Scientist: The target is a hemerythrin-like domain-containing protein from Candidatus Campbellbacteria: MMLIKWKEEYSVNVKEIDEQHQHLISMINQLYKNISNVSLDEILLAQTLDELIEFAKNHFGTEEKYFDKFGYPEAEHHKSIHRLFTEKISLFKEGYKNKKVKISFDLIDFLEDWFLNHLASEDKKYTKFFNEHGLY

The starting binder is an antibody Fv: VH: EVKLEESGGGLVQPGGSMKLSCVASGFTFRNYTMNWVRQSPEKGLEWVAEIARKADGYGTHYAESVKGRFTISRDDSKSSVYLQMNNLRPEDTGIYYCTRSLGRIILYWGQGTLVTVSA VL: DIVLTQSPASLAVSLGQRATISCRASESLFDDNINFLNWFQQKPGQPPKLLIYSGARLQSGVPARFSGSGSGTDFSLNIHPMEEDDIAMYFCQQNLELPYTFGGGTKLEIK

Backbone model:
Amino acid sequence: MMLIKWKEEYSVNVKEIDEQHQHLISMINQLYKNISNVSLDEILLAQTLDELIEFAKNHFGTEEKYFDKFGYPEAEHHKSIHRLFTEKISLFKEGYKNKKVKISFDLIDFLEDWFLNHLASEDKKYTKFFNEHGLY
Amino acid sequence: EVKLEESGGGLVQPGGSMKLSCVASGFTFRNYTMNWVRQSPEKGLEWVAEIARKADGYGTHYAESVKGRFTISRDDSKSSVYLQMNNLRPEDTGIYYCTRSLGRIILYWGQGTLVTVSA
Amino acid sequence: DIVLTQSPASLAVSLGQRATISCRASESLFDDNINFLNWFQQKPGQPPKLLIYSGARLQSGVPARFSGSGSGTDFSLNIHPMEEDDIAMYFCQQNLELPYTFGGGTKLEIK
């Protein structure tokens, strides 16, 4: 059962980054499947979310490394978008640790919406720039 | 806060046409599959039609009872979904709800708009 | 089309007691470790609201006195203890395959 299917139009024509985007999609799909499974394990669900958050931070680090290496003109704008996501997901994570919120469809809604918007808009903006600097 | 607001319902004669509209707010409309679900005392709740999001190709699907007569469409720039209903029959009478899905889950419902098909 | 048969059509339950609503599917709704059976609550004058998904999973904001059980073709919604706020119509719904279909509904009242 798949919430998001990878499509070639999502590609930013950089192999390392495309692989990371595909992995993030697979983790969102896994979270969606885990929350729907008859054998729900709350610990596994929280672990899956923690792994997704950690991978997303590593992915942002990869993009930001190349922004700095090549001097991407919109680097600061793009980094600010990453920081806002990290802040929002950290607030959510604190909320569920304190049992004020549950890992639910509302979270999956947010992750899908954010990722699809970020991928289709902000990440596509650097494709040409990275390719011109020899990154494929 | 997710909001779905239907409009366009009313009284129509058999064989007539009507177009329903639904304006959405509180979410990025283009990222979600939208549906119409209707409700009548005689048949209860019936899923009518869906239109997939852009990422999934805007594919449409219809209940067999409305195929060829109803057309679902969307305008992402207006955060709106529509249901064009032609050749209306008395059995199409009901409250029509605009709904938003997450995957296959119908998650949010509008307040509904009443369609009455009567001579 | 998958037919969902709810029973009873109407149910009156005393405050604090248990209400049980059944839903039977014409085909198994179990696939890939998921039961594709959901429950909706509809209070008078309001649209339906998702209550339980995947057979037994509570939607966010739904009180713990609601529970779902069953698998495959036979499902139940339980409300215990019954409260006045629970007066509503209840519908089961399958999302295994199009067309998605609903049960006929159960009217729940205070006895």

How does it sit?

Colleague: The structures are predicted, and every binding outcome is computed from their interfaces rather than measured. Numbering runs sequentially along each chain, with HC and LC marking the binder's heavy and light chains.

The HC loops meet the target's acidic helical face, at Asp109, Glu112 and Asp113. Both chains touch target Phe105, and the LC also covers target Lys33 to Leu40, where a helix gives way to a loop.

Scientist: What does tyrosine in place of LC Asn35 do?

Colleague: It scores level with the start and is not kept. The ring rests against target Val38, which asparagine only grazes, without an evident benefit.

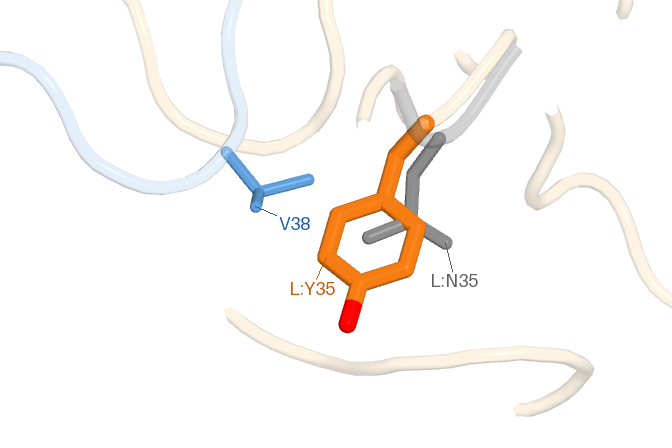
Tyrosine in place of LC Asn35 near target Val38, with the old side chain gray, the new orange and the target blue. In every panel, a dashed line is a polar contact in that particular model; only those that persist from model to model count as bonds in the text.

Scientist: And threonine in place of HC Asn31?

Colleague: It underperforms the start in silico, so asparagine stays. Asparagine hydrogen-bonds to target Asp113 and Asn117 and touches Leu116. Threonine keeps none of this, perhaps because its polar group has less reach.

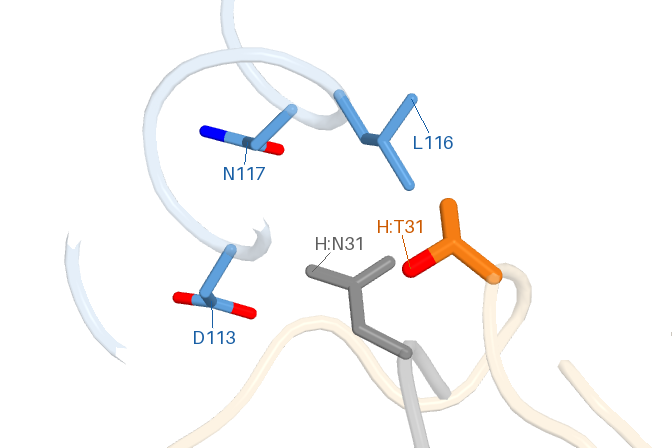
Threonine in place of HC Asn31, with target Asp113, Leu116 and Asn117.

Scientist: What about arginine in place of HC Tyr32?

Colleague: It is predicted to boost binding, giving the best design so far. Arginine retains tyrosine's hydrogen bond to the backbone of target Asp109 and adds salt bridges to Asp109 and Glu112. Its positive charge probably suits this acidic patch.

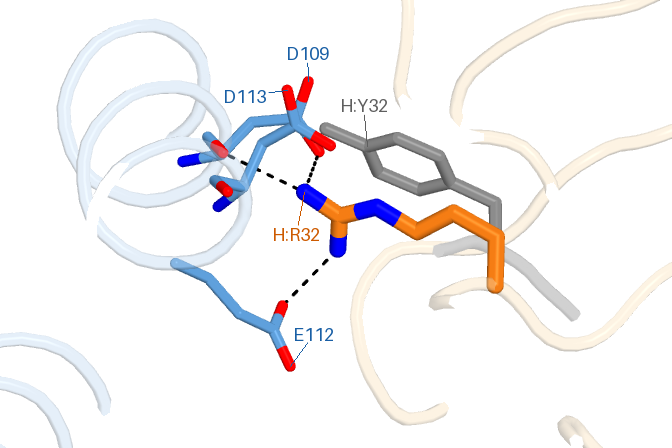
Arginine in place of HC Tyr32, with target Asp109, Glu112 and Asp113.

Scientist: From there, threonine in place of HC Arg32, leucine in place of HC Asp56 and arginine in place of LC Tyr53?

Colleague: That candidate scores far below the best design so far and is dropped. Threonine forfeits the new salt bridges, a likely cause, though the mutations are not separated. Leucine remains marginal to the interface, while LC Arg53 keeps target Phe105 and adds Ile35.

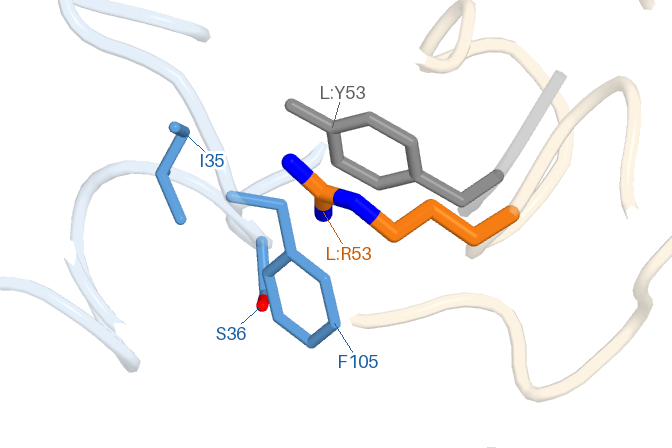
Arginine in place of LC Tyr53, with target Ile35, Ser36 and Phe105.

Scientist: How about proline in place of HC Arg32, lysine in place of HC Leu102 and glycine in place of LC Ser60?

Colleague: It is a far poorer predicted binder, and none is kept. Proline loses the bridges to target Asp109 and Glu112. Lysine bridges to both but gives up leucine's contact with target Leu3, and glycine loses a hydrogen bond to target Asp106. Supplying the charge from elsewhere apparently cannot offset these changes.

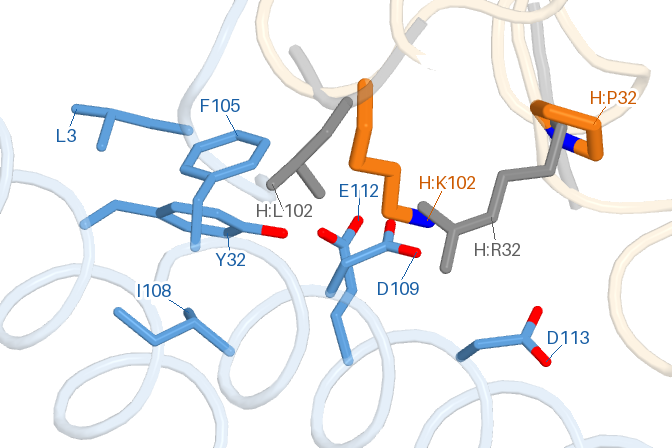
Lysine in place of HC Leu102 and proline in place of HC Arg32, with target Leu3, Phe105, Asp109 and Glu112.

Scientist: On the LC, leucine in place of Phe30, tyrosine in place of Asn35 and histidine in place of Tyr53?

Colleague: This outperforms the best design so far in silico, and all three carry forward. LC Tyr35 takes over packing against target Val38 as LC Leu30 withdraws, while histidine maintains contact with target Phe105. LC Gln59 also gains a hydrogen bond to target Asp106. The tyrosine alone makes no difference in the starting design, and no single mutation can take the credit.

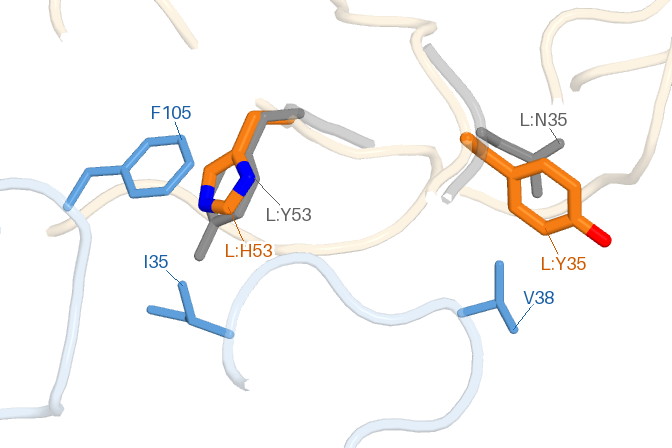
Histidine in place of LC Tyr53 and tyrosine in place of LC Asn35, with target Ile35, Val38 and Phe105.

Scientist: What of threonine in place of LC Asn33?

Colleague: Predicted binding is about unchanged, so asparagine stays. Threonine adds a hydrogen bond to target Asn37, but both residues bond backbone to backbone with target Val38, which may matter more.

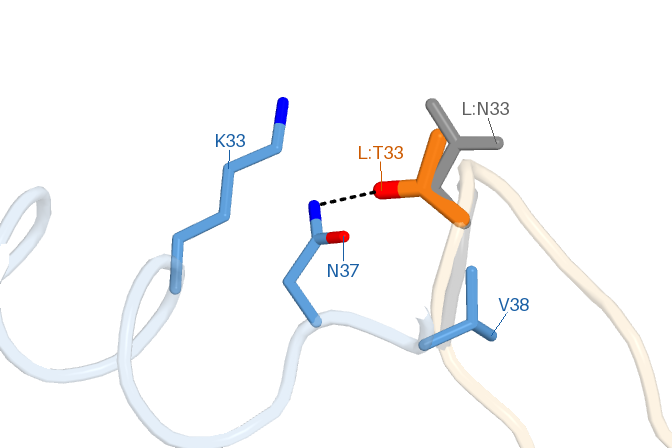
Threonine in place of LC Asn33, with target Lys33, Asn37 and Val38.

Scientist: And aspartate in place of HC Tyr108?

Colleague: It scores about the same and is not adopted. Tyrosine only brushes target Asp106 and Asp109, and aspartate makes no lasting contact, so little seems at stake.

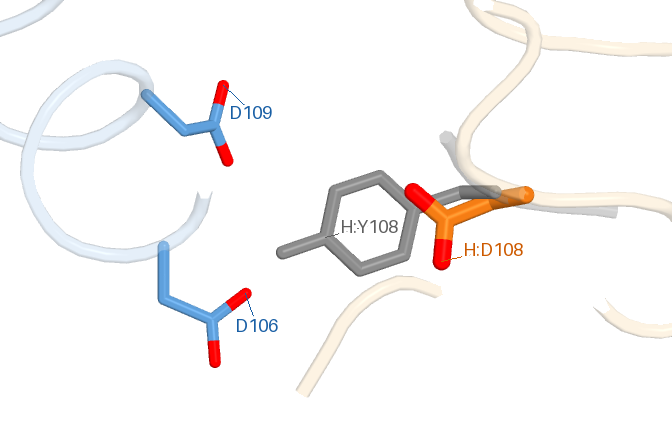
Aspartate in place of HC Tyr108, with target Asp106 and Asp109.

Scientist: Valine in place of HC Phe27, asparagine in place of HC Asp56 and phenylalanine in place of LC Ser54?

Colleague: That candidate is much less likely to bind, by the model, and is discarded. Both HC positions hardly meet the target. The new ring extends beyond serine's partner, target Ser36, to Met1 and Phe105, while LC Ser60 loses its bond to target Asp106. Crowding or altered loop support is possible, but the contacts do not clearly explain so large a drop.

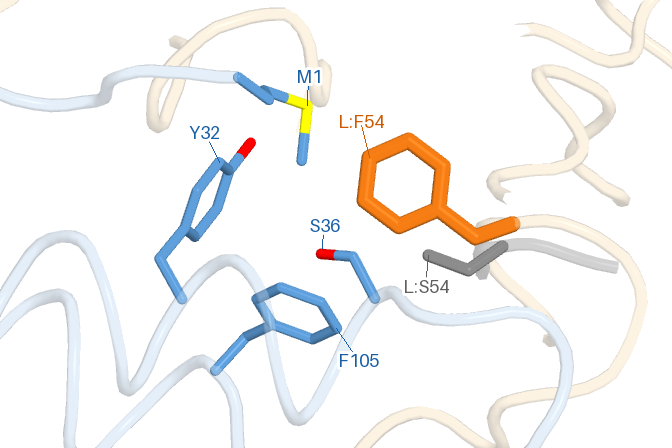
Phenylalanine in place of LC Ser54, with target Met1, Ser36 and Phe105.

Scientist: What happens with lysine in place of HC Arg30, lysine in place of LC Ile34 and tyrosine in place of LC Arg57?

Colleague: Together they are predicted to diminish binding and are left out. The HC lysine loses a hydrogen bond to target Asn117, and the LC lysine loses contact with target Met1. Tyrosine still bonds to the target loop's backbone, trading Ile35 for Leu40, and its extra packing apparently does not compensate.

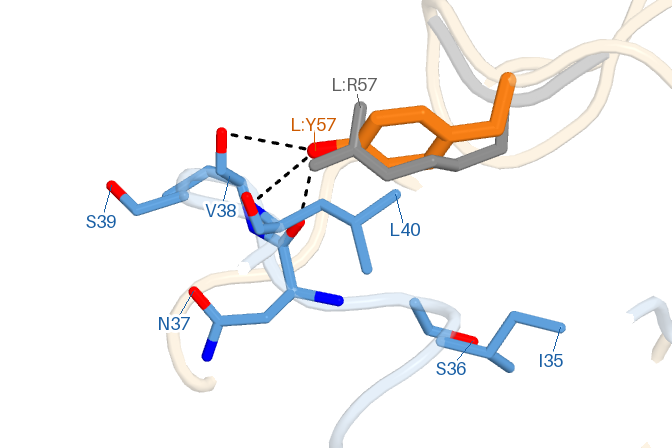
Tyrosine in place of LC Arg57, with target Ile35 through Leu40.

Scientist: And methionine in place of HC Asn31, tyrosine in place of HC Asp56 and isoleucine in place of LC Asp32?

Colleague: This scores far below the best design so far and is dropped. Methionine keeps contact with target Leu116, and tyrosine engages target Lys5 and Lys7. However, nonpolar isoleucine cannot make aspartate's salt bridge to target Lys33 or its hydrogen bond to the Met1 backbone. HC Arg53 also loses its bond to the backbone of target Leu3. These losses may outweigh the gains.

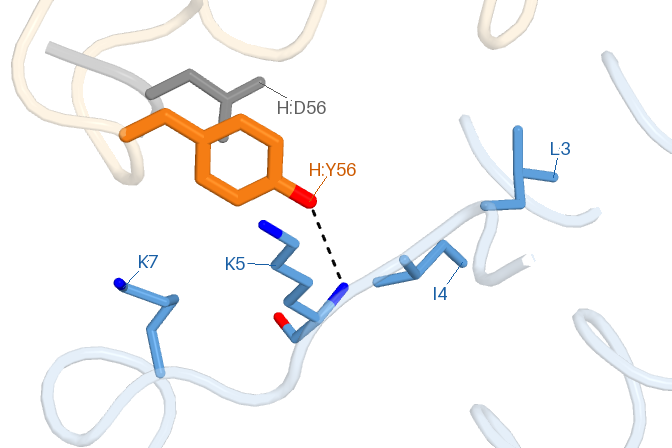
Tyrosine in place of HC Asp56, with target Leu3, Lys5 and Lys7.

Scientist: Histidine in place of HC Leu107, threonine in place of LC Asp32 and asparagine in place of LC Ile34?

Colleague: The set underperforms in silico and is not kept. Histidine still touches target Asp109, but the bridge to target Lys33 disappears and both LC positions release target Met1, plausibly loosening that edge.

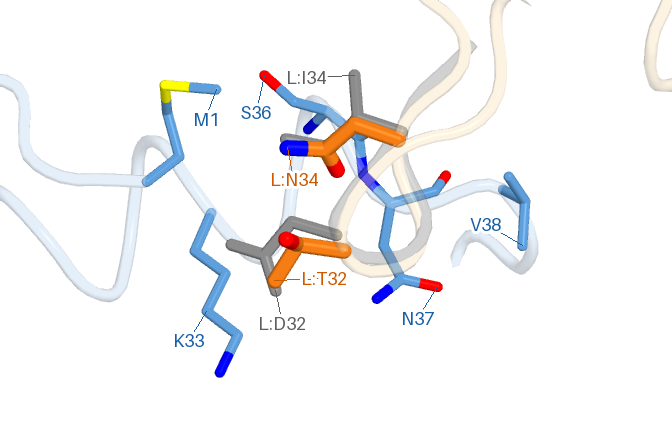
Asparagine in place of LC Ile34 and threonine in place of LC Asp32, with target Met1, Lys33 and Ser36.

Scientist: How about tyrosine in place of HC Asp56, glycine in place of HC Leu102 and leucine in place of LC Tyr35?

Colleague: It is a much poorer predicted binder and is set aside. Glycine removes the side chain lying against target Leu3, Phe105, Ile108 and Asp109, probably leaving a gap. LC Leu35 still meets target Val38. Tyrosine again reaches target Lys5 and Lys7 while HC Arg53 loses its Leu3 bond, so glycine may not be solely responsible.

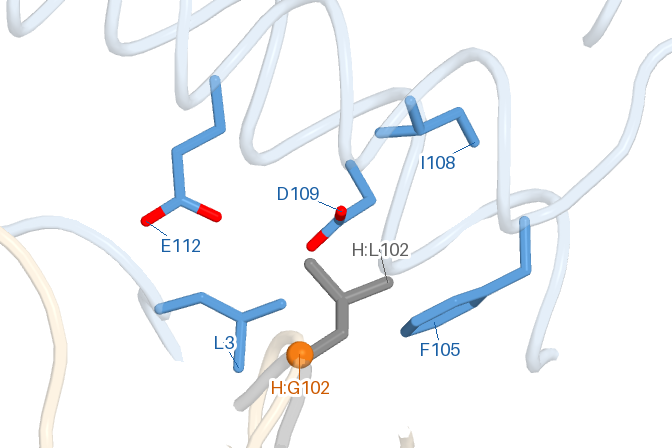
Glycine in place of HC Leu102, with target Leu3, Phe105, Ile108 and Asp109.

Scientist: Isoleucine in place of HC Thr28, alanine in place of HC Gly103 and proline in place of LC Asp32?

Colleague: That is less likely to bind, by the model, so none stays. Isoleucine keeps the backbone bond to target Asp113 but lacks threonine's hydrogen-bonding hydroxyl. Alanine gains contact with target Tyr32, while proline loses target Met1 and Lys33. The missing polar contacts may explain the decline.

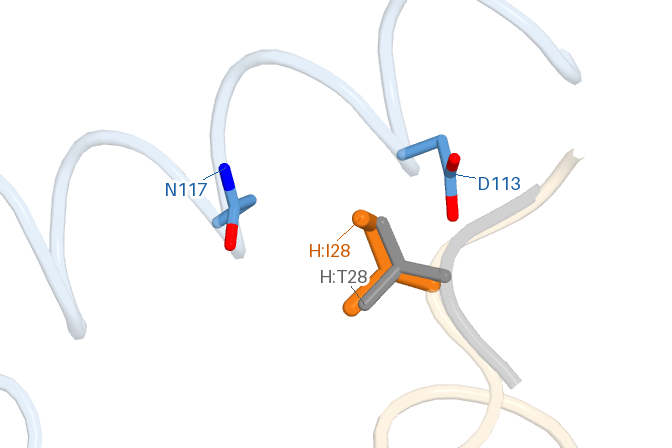
Isoleucine in place of HC Thr28, with target Asp113 and Asn117.

Scientist: What does tyrosine in place of LC Ile34 do?

Colleague: It scores level with the best design so far, and isoleucine remains. The ring keeps target Met1 and Ser36 and adds Lys33 and Asn37, but HC Leu102 loses target Ile108, possibly cancelling any benefit.

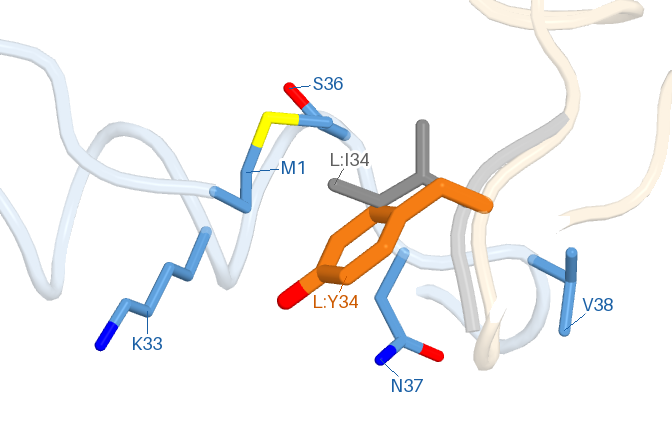
Tyrosine in place of LC Ile34, with target Met1, Lys33, Ser36 and Asn37.

Scientist: And aspartate in place of LC Ser60?

Colleague: Predicted binding hardly moves, and serine stays. A hydrogen bond to target Asp106 gives way to neighbouring negative charges, which should repel. The contacts do not explain this tolerance.

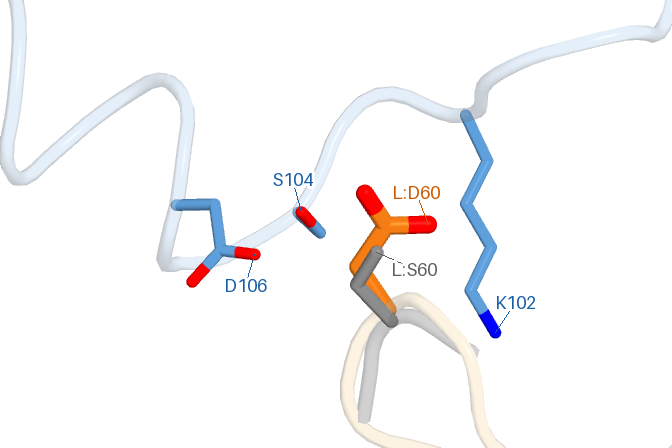
Aspartate in place of LC Ser60, with target Lys102, Ser104 and Asp106.

Scientist: What about threonine in place of HC Ile105?

Colleague: It scores above the best design so far and is kept. Both residues touch target Phe105, and HC Leu107 now joins them. The smaller threonine may let that leucine settle against the ring.

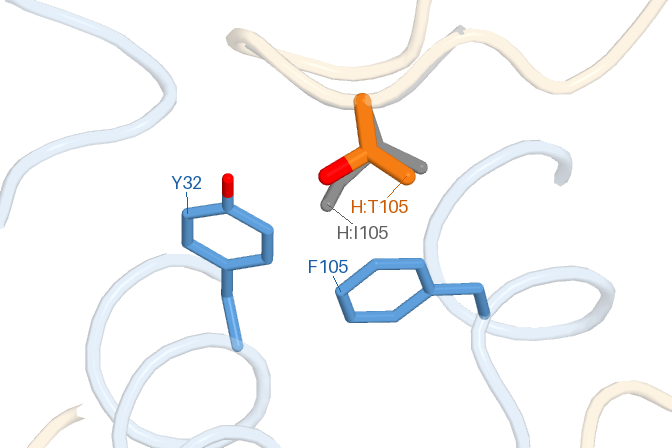
Threonine in place of HC Ile105, with target Tyr32 and Phe105.

Scientist: Which design is best overall?

Colleague: The one with HC Arg32 and Thr105 and LC Leu30, Tyr35 and His53, a far better predicted binder than the start, with a confidently modelled interface: VH: EVKLEESGGGLVQPGGSMKLSCVASGFTFRNRTMNWVRQSPEKGLEWVAEIARKADGYGTHYAESVKGRFTISRDDSKSSVYLQMNNLRPEDTGIYYCTRSLGRTILYWGQGTLVTVSA VL: DIVLTQSPASLAVSLGQRATISCRASESLLDDNIYFLNWFQQKPGQPPKLLIHSGARLQSGVPARFSGSGSGTDFSLNIHPMEEDDIAMYFCQQNLELPYTFGGGTKLEIK

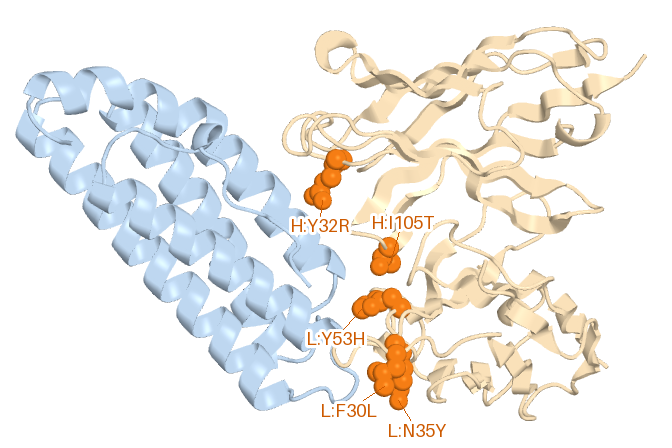
The final complex, with the target pale blue, the binder pale orange and the changed side chains as orange spheres.

Scientist: So what does this target want?

Colleague: The predictions favor positive charge facing target Asp109 and Glu112, from HC Arg32 alongside Arg53 and Arg100, with polar HC Thr28 and Asn31 near target Asp113 and Asn117. Around target Phe105, they favor hydrophobic HC Leu102 and Leu107 beside a small Thr105. On the LC, they favor acidic Asp32 opposite target Lys33, a side chain at position 34 that packs against target Met1, and hydrogen bonds to the target backbone around Val38.

They disfavor threonine at HC 31 and combinations that remove HC Arg32, HC Leu102 or LC Asp32, although grouped mutations leave individual blame uncertain. Extra contacts alone do not reliably improve predicted binding.